# Walking a minibinder across an anti-sigma factor antagonist

The target is an anti-sigma factor antagonist from Micromonosporaceae; the sequence shown may be one domain of a longer protein.

Target sequence: MDNAIRTTVADDGTVTVTVLGEIDYSRADDVAQSIRDALIDWSATLVRVDLRDASFIDSTGLGALIEGYRDVTERGGQFLVVNPTESFRRVLDVTGLAGFFGLISSSAGGAIDEARPERTSATGA

Starting binder sequence: GLLDALKAALKVVRKVKRSGGKYLKELMVAMNRLLAARVRAEEEGEPALGKLRPEDVMDVFYYYYKARKVPKKHIDNLEKAVEKNISLAEN

In silico complex, binder last:
């Protein structure tokens, strides 16, 4: 219940590690291990960490993502973070890590996606 | 605001240096506050001057997470980065 990390493999060999709940000091090692397992068990060349259901990430959770990034790129793979909360995305932006995690040019809620900031008018606008 | 958060972080970094590596929990609190202040400055339309380099952040967070200790060289690098950002924000 407290360890909701799921790994899925797409047809093209992309491995997605989906994290649910909080990533704090007590769970950071599990996240890092799941990313390493994706490399070992599936020989992944693209690892995506999906944060759509992650409710909170502190500095230790950031550390776990940094470890995963290093593990994947040391093997020549790509490491992406997708669906970060707005608050976490802002942390990635001010730390300069957004680009390392693949968020600069096609972020989930970034400047290139105009469909999200859309008109603030009522639904009939 | 952002300059105040940068100055507060610098005080804690120097406290960590003077104590030989104590007060790292206080440093992480100061870093979180600095990042929040930077986000708020961007939301309020202020220039995003004084960004920390990803390497300076990565090394401190990585070692704190892995060992609850941060090598002196990384504390020194963070100090220099924060000092540079204060200088940019004041001028």
């Amino acid at each position: 219940m407290d360890n909701a990390i799921r790994t899925t493999v797409a047809d093209d060999g992309t491995v997605t590690v989906t994290v649910l709940g909080e990533i704090d000091y007590s769970r950071a090692d599990d996240v890092a291990q799941s990313i390493r397992d994706a490399l070992i068990d599936w020989s992944a060349t693209l690892v995506r960490v999906d944060l759509r259901d992650a409710s909170f990430i502190d500095s230790t959770g950031l550390g776990a993502l940094i470890e995963g990034y290093r593990d994947v790129t040391e093997r020549g793979g790509q490491f992406l973070v997708v669906n970060p909360t707005e608050s976490f995305r802002r942390v990635l932006d001010v730390t300069g890590l957004a680009g390392f995690f693949g968020l600069i040019s096609s972020s989930a809620g970034g400047a290139i996606d105009e469909a999200r900031p859309e008109r603030t008018s009522a639904t009939g606008a | 605001g952002l300059l105040d958060a940068l100055k507060a972080a610098l005080k804690v970094v120097r406290k960590v240096k003077r104590s030989g590596g104590k007060y790292l929990k206080e440093l992480m609190v100061a870093m979180n506050r600095l990042l929040a202040a930077r986000v708020r400055a961007e939301e309020e339309g202020e220039p995003a001057l004084g960004k920390l380099r990803p390497e300076d952040v990565m090394d401190v967070f990585y070692y704190y997470y892995k060992a609850r200790k941060v090598p002196k060289k990384h504390i020194d690098n963070l100090e220099k980065a924060v000092e540079k950002n204060i200088s940019l924000a004041e001028n």

The structures and the effects on binding described here all come from a prediction model; none was measured in a laboratory.

## 1. Y62R

The first step was tested against the starting design, which served as the first incumbent, the name used here for the best design so far. The mutation Y62R replaced a tyrosine in the binder's helix 4 that lay against the target's E67. Predicted affinity was essentially unchanged, and the incumbent stayed as it was. In the model, R62 formed a salt bridge with the target's E67 and also reached I66 and R70. Y65, a neighbor on the binder, lost its hydrogen bonds to the backbone of the target's A28 and D29. A likely reason for the even result is that the attraction to E67 was offset by the positive charge of R70 close by.

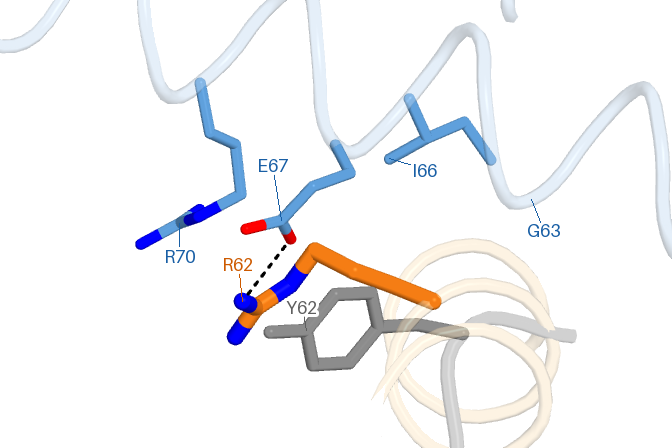
Y62R, with the old side chain in gray, the new one in orange and the target's residues, including E67 and R70, in blue. In every panel, a dashed line is a polar contact in that particular model; the description keeps to bonds found in a majority of the models.

## 2. P54V/F61S/Y65L

Three mutations in helix 4 were made together. P54 had rested against the target's G96 and F100, and F61 against S59 and L62. Y65 had nestled among A28, T60, G63 and A64, with hydrogen bonds to D29 and to the backbone of A28 and D29. The triple variant was predicted to bind more weakly than the incumbent, so none of the three was kept. The model did not settle on a dependable placement for it, so its new contacts cannot be read. Two aromatic rings were lost at once, which plausibly cost buried surface, but the test could not divide the blame among the three positions.

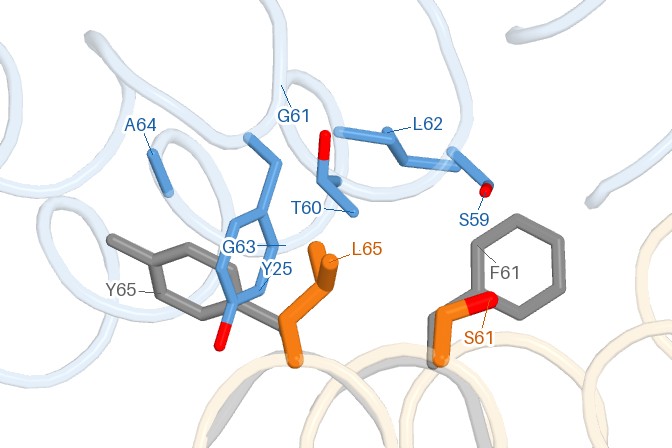
Y65L and F61S, laid onto the earlier design's pose, near the target's S59, T60, L62, G63 and A64.

## 3. Y62D

Position 62 came up again, this time as Y62D. The incumbent still had the original tyrosine there, lying against the target's E67. This variant scored below the incumbent and was dropped. Its pose was too uncertain to yield contacts, so the explanation rests on charge alone: aspartate would bring a negative charge toward the negative E67. That fits with step 1, where a positive side chain at the same position was tolerated.

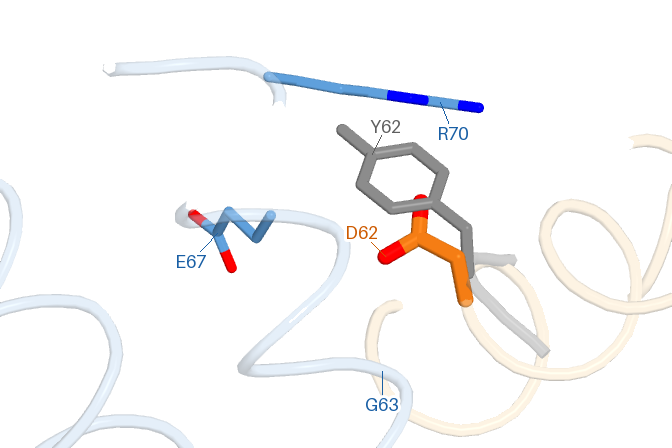
Y62D, laid onto the earlier design's pose, near the target's G63, E67 and R70.

## 4. V39D

V39 sits in helix 2 of the binder, where it leaned on the target's R90 and V94. The mutation V39D exchanged this small greasy side chain for an acid. Predicted binding was about the same, and the incumbent was retained. D39 formed a salt bridge with the target's R90, but the binder's E43 gave up its own salt bridge with that same arginine. One acid seems to have taken over from another, which may be why there was no net gain. Other contacts shifted too: L24 and M28 moved onto the target's S59, with M28 also touching D58, while L35 let go of T95 and R38 of V94.

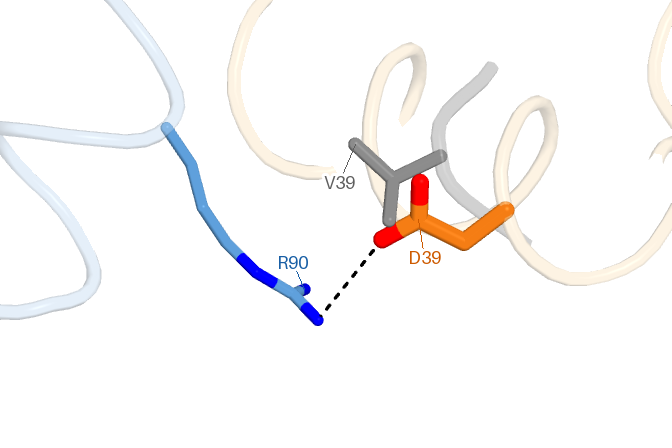
V39D beside the target's R90, with the old binder laid onto the new pose.

## 5. E42K/K51Y/E55Y

This step combined mutations in three helices. E42, in helix 2, came only marginally near the target's V94; K51, in helix 3, had no lasting contact with the target; and E55, in helix 4, just grazed F100. Together the changes were expected to reduce affinity, and the incumbent stood. No trustworthy arrangement emerged from the model, so the contacts offer no explanation. Nor can the loss be pinned on any one of the three, even though all the original side chains had been peripheral.

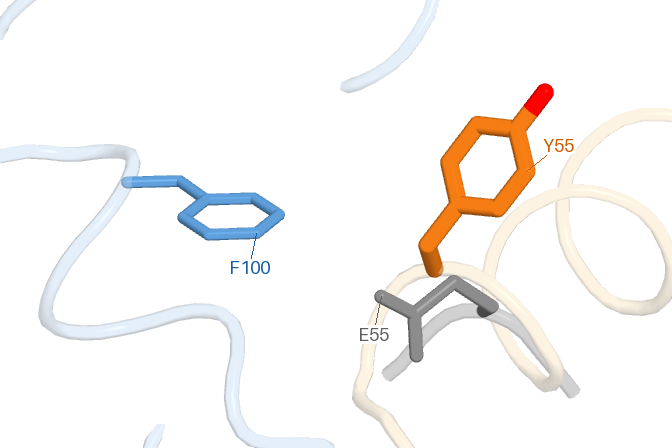
E55Y near the target's F100.

## 6. R38E/E42Q/M58L

Two of these mutations fell in helix 2 and one in helix 4. R38 had lain along the target's V94, E42 had been at the edge of the same valine, and M58 had filled a greasy area formed by I66, L97 and F100. The combination was predicted to bind more weakly, and all three changes were discarded. Again the model gave no reliable pose. An acid beside a valine is a poor chemical match, so R38E may have contributed, but the step did not isolate it from the other two.

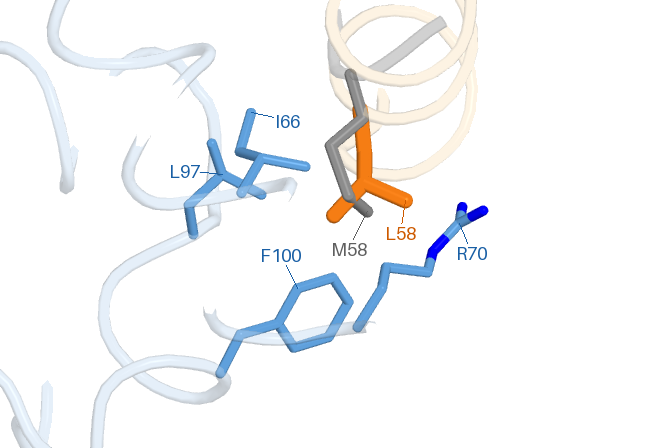
M58L near the target's I66, R70, L97 and F100.

## 7. A9L/E42D/D76S

Here only one mutated position was near the target. A9, in helix 1, and D76, in helix 5, had no steady contact with it, while E42 sat at the margin of the target's V94. The triple variant scored far above the incumbent and replaced it, so A9L, E42D and D76S were all carried forward. D42 now rested on V94, while L9 and S76 still did not contact the target.

Elsewhere in helix 2, M28 reached the target's Y25, the backbone of M31 hydrogen-bonded to S59, and the side chain of N32 hydrogen-bonded to the backbone of S59. Against that, L35 lost T95, and Y65 lost its contacts with A28. The closer fit of helix 2 may account for part of the large gain, but which mutation brought it about is unknown.

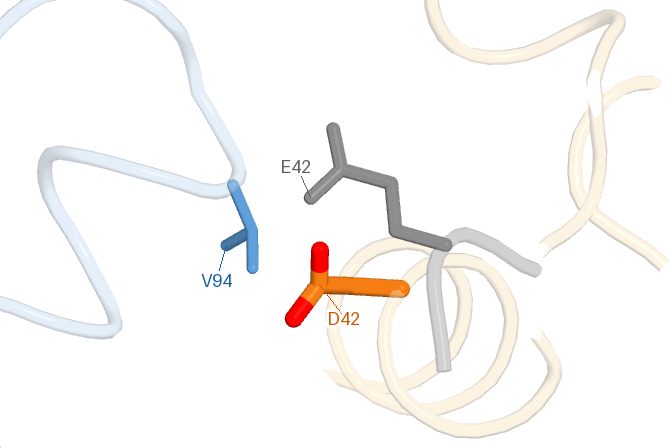
E42D beside the target's V94, with the old binder laid onto the new pose.

## 8. R38M

Position 38 in helix 2 returned, now on its own. In the new incumbent, R38 made only slight contact with the target's V94 and T95. R38M was predicted to bind more tightly, a plain improvement, and became the incumbent. M38 settled against T95, and the backbone of N32 gained a hydrogen bond to S59, while L35 moved off D58. The likely reason is polarity: an uncharged, flexible side chain suits the neighborhood of a valine and a threonine better than a charged one does.

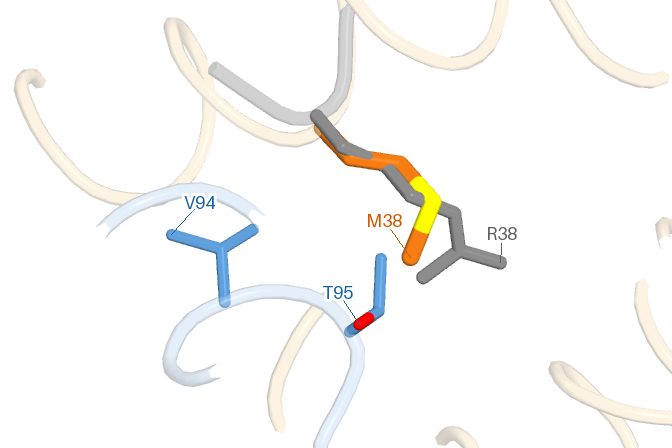
R38M near the target's V94 and T95.

## 9. Y64I

Y64, in helix 4, packed on the target's S59 and T60 and hydrogen-bonded to T60. Y64I kept a greasy side chain but removed both the ring and the hydroxyl. Predicted affinity decreased, and the mutation was rejected. I64 had no lasting contact with the target. M28 came away from Y25, and the backbone hydrogen bonds from M31 and N32 to S59 disappeared. New contacts from L49 to T95 and G96, and from F61 to T95, apparently did not compensate. Isoleucine cannot supply the tyrosine's side-chain hydrogen bond, which probably explains some of the loss.

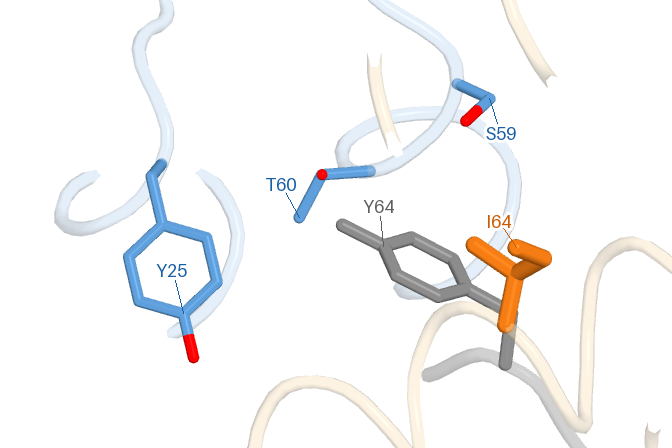
Y64I near the target's Y25, S59 and T60.

## 10. L35I/L49T/K69Q

L35, in helix 2, packed on the target's V91. L49, in helix 3, only skimmed V94, and K69, in helix 4, paired with E67 despite the nearby positive charge of R36. With all three mutated, predicted binding was unchanged and the incumbent remained. I35 kept V91 and added S59, T49 had no steady contact, and Q69 made only faint contact with D29 and E67. M31 and N32 also lost their backbone hydrogen bonds to S59, and N32 its contact with D58. Exchanging one greasy side chain for another of the same size at position 35 was a mild change; whether it offset losses elsewhere cannot be told from the combination.

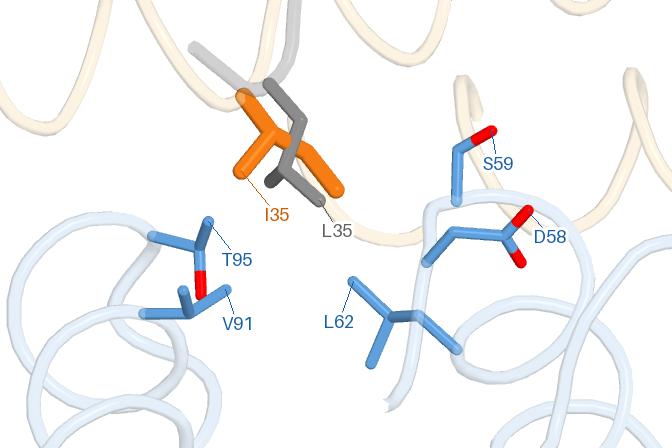
L35I near the target's D58, S59, L62, V91 and T95.

## 11. E55S

E55, at the edge of the interface in helix 4, came only loosely near the target's R70 and F100. E55S was tested alone. It scored level with the incumbent, which was kept. S55 still hovered near F100 but no longer approached R70. The original contact was so light that there was probably little to lose. The result also shows that position 55 could change without harm, although E55Y had been part of a weaker combination in step 5.

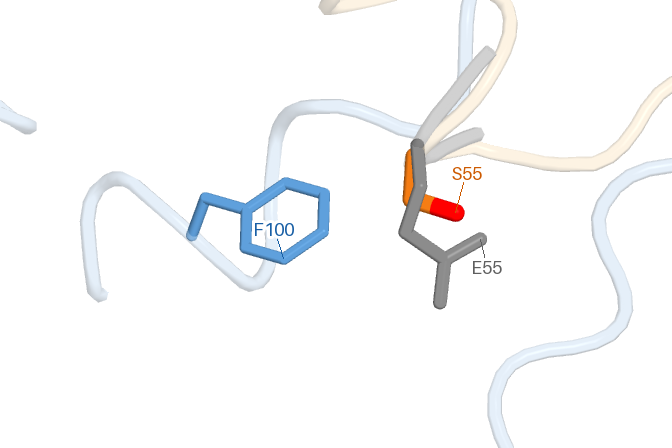
E55S near the target's F100.

## 12. F61A

F61 lay in the middle of the helix 4 contact surface, packed on the target's S59, L62 and I66. F61A cut the side chain back to a single methyl group. The variant was predicted to bind far more weakly and was set aside. A61 still touched L62 but had lost S59 and I66. The backbone hydrogen bonds from M31 and N32 to S59 were gone as well, along with N32's contact with D58. Those same losses accompanied an unchanged prediction in step 10, so the missing bulk of the phenylalanine is the likelier cause.

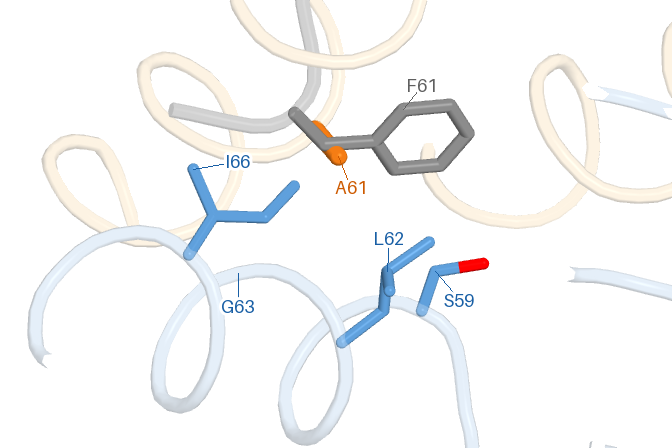
F61A near the target's S59, L62, G63 and I66.

## 13. R68Y

R68, in helix 4, appeared well anchored: it formed a salt bridge with the target's D29, hydrogen-bonded to the backbone of Y25, and packed on Y25 and T60. R68Y left only a faint contact with Y25, yet predicted affinity held steady. The incumbent was not replaced. N32 lost its contact with D58 and its backbone hydrogen bond to S59, while M31 gained S59, M38 gained V94 and L49 gained T95. These new greasy contacts may have made up for the lost charge pair.

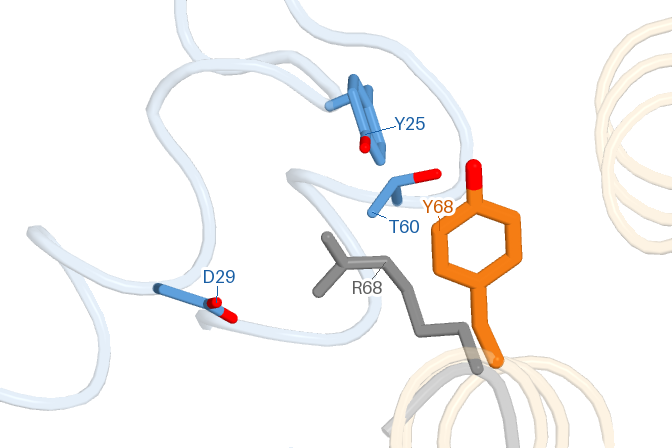
R68Y near the target's Y25, D29 and T60.

## 14. V39D

V39D was tried again, now against an incumbent carrying the changes from steps 7 and 8. V39 made only light contact with the target's R90, V91 and V94. Once more the prediction showed no meaningful difference, and the valine stayed. D39 formed a salt bridge with R90, and its backbone hydrogen-bonded to the same residue. M38 also gained V94, and D42 gained R90. These additions look favorable, and the contacts do not explain why they brought no predicted benefit.

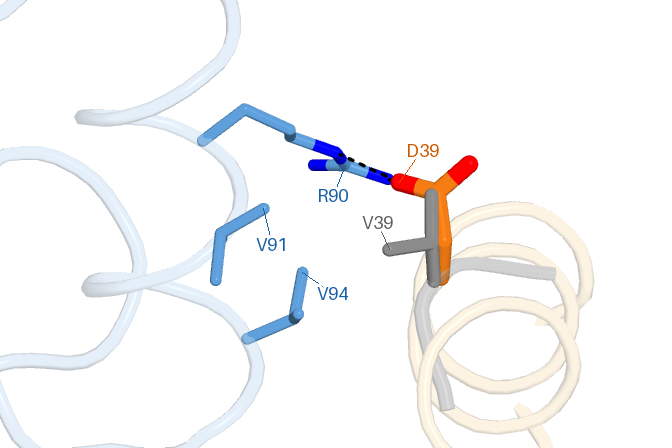
V39D near the target's R90, V91 and V94.

## 15. V39L/K66Q/V70N

This step joined a larger greasy residue at position 39 with two polar ones. V39 was in light contact with R90, V91 and V94; K66, in helix 4, formed a salt bridge with the target's E67; and V70, in a loop, had no steady contact. The triple variant came out on a par with the incumbent, so nothing was carried forward. L39 packed on all three of its target neighbors, Q66 kept a hydrogen bond to E67, and N70 remained uninvolved. M31 and L35 gained some contacts, while N32, V57 and M58 each lost one. Glutamine is polar enough to satisfy E67 in part, which may have helped to limit the cost of losing the lysine's charge.

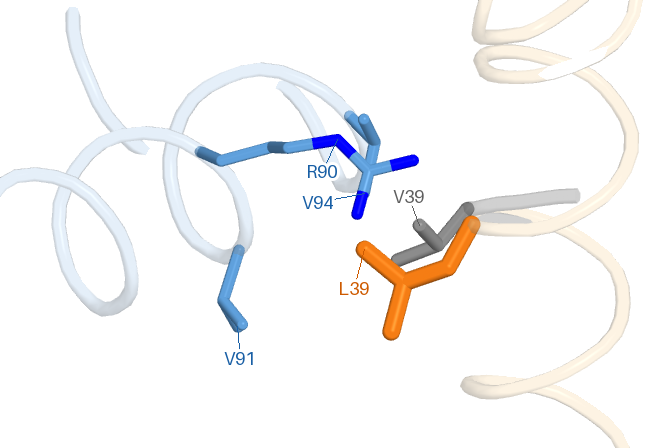
V39L near the target's R90, V91 and V94.

## 16. Y65F

Y65F removed only a hydroxyl. In the incumbent, Y65 hydrogen-bonded to the target's D29 and packed on A32, T60, G63, A64 and E67. Predicted binding was about equal, and the tyrosine was kept. F65 lost the hydrogen bond but held every packing contact and added A28. L35 gained S59, while Y64 lost it, and the backbone hydrogen bonds from M31 and N32 vanished. The aromatic ring, rather than the hydroxyl, therefore seems to do most of the work here.

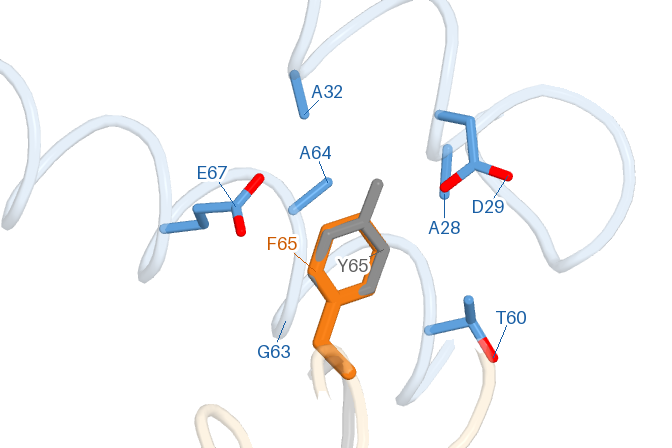
Y65F near the target's A28, D29, A32, T60, G63, A64 and E67.

## 17. K66L

K66 still held its salt bridge with the target's E67. K66L put a greasy side chain in place of the charged one. The model expected a large reduction in affinity, and the mutation was refused. L66 made no lasting contact with the target, and helix 2 again lost the hydrogen bonds from the backbones of M31 and N32 to S59, plus N32's contact with D58. Leucine can neither pair with nor hydrogen-bond to an acid through its side chain, whereas the glutamine of step 15 could still hydrogen-bond. That contrast probably explains much of the drop.

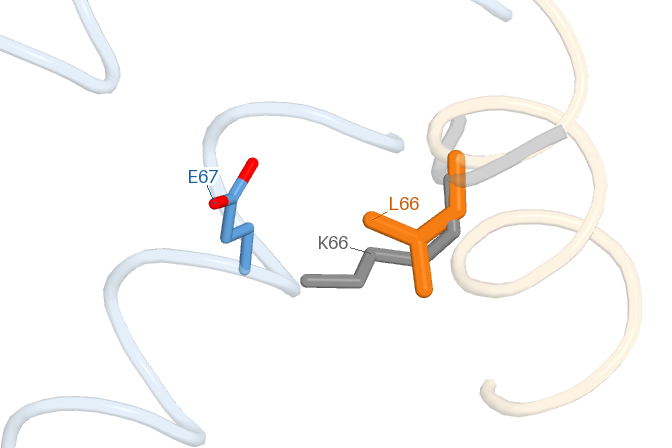
K66L beside the target's E67.

## 18. D59E

D59, in helix 4, formed a salt bridge with the target's R70. D59E kept the negative charge on a side chain one carbon longer. It neither gained nor lost in predicted affinity to any meaningful degree, and the incumbent stood. E59 was left with only a weak contact to R70, and M58 also drifted away from that arginine. Since the prediction barely moved, the close salt bridge was probably not decisive.

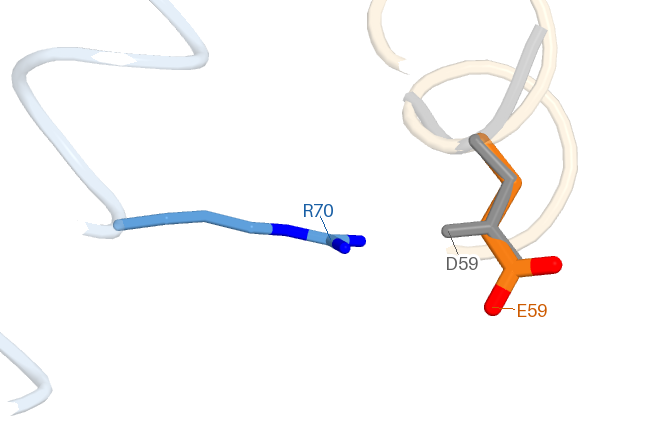
D59E beside the target's R70.

## The best design

The overall best was the variant from step 8: the starting design plus A9L/E42D/D76S and R38M. It was predicted to bind far more tightly than the starting design.

Final binder sequence: GLLDALKALLKVVRKVKRSGGKYLKELMVAMNRLLAAMVRADEEGEPALGKLRPEDVMDVFYYYYKARKVPKKHISNLEKAVEKNISLAEN

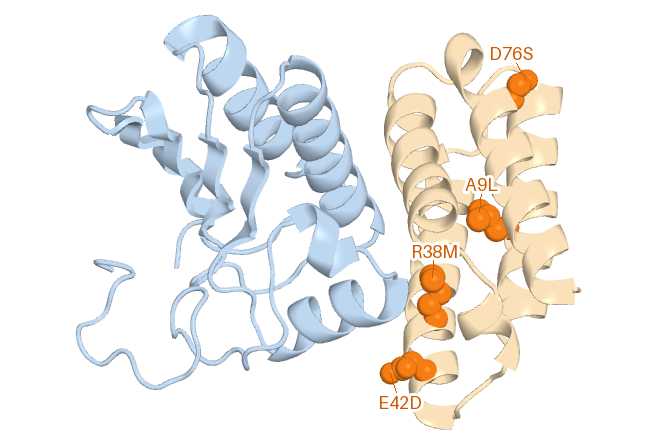
The whole final complex, with the target in pale blue, the binder in pale orange and the side chains that differ from the start as orange spheres.

## What this target wants from a binder

The predictions favored a binder that lays two helices on the target, with helix 4 carrying most of the contact. At its center, position 61 wanted a large aromatic side chain against S59, L62 and I66; cutting it to alanine was among the most damaging changes. Position 65 wanted an aromatic ring, with or without the hydroxyl. Position 64 favored tyrosine, which could both pack on T60 and hydrogen-bond to it.

The target's acidic E67 called for a positive or at least polar partner. Lysine served at position 66, and glutamine was tolerated there within a combination, but leucine was costly. At position 62, tyrosine and arginine were predicted to be equivalent, while aspartate was worse.

On helix 2, position 38 favored an uncharged, flexible side chain beside V94 and T95. Aspartate at position 42 belonged to the most successful combination, but its own share is unproven. Position 39 accepted valine or aspartate, and leucine within a combination.

Not every visible contact mattered equally. The salt bridges made by R68 and D59 could be lost or weakened with little predicted cost, and E55 could become serine. P54 and M58 touched greasy parts of the target, but they were changed only in combinations that fared worse, so their individual needs remain open.

Overall, the predictions favored keeping the aromatic residues of helix 4, matching E67 with a positive or polar group, and placing uncharged side chains near V94 and T95. They advised against shrinking F61, placing an acid at position 62 or a greasy residue at position 66, and assuming that an extra salt bridge will improve binding.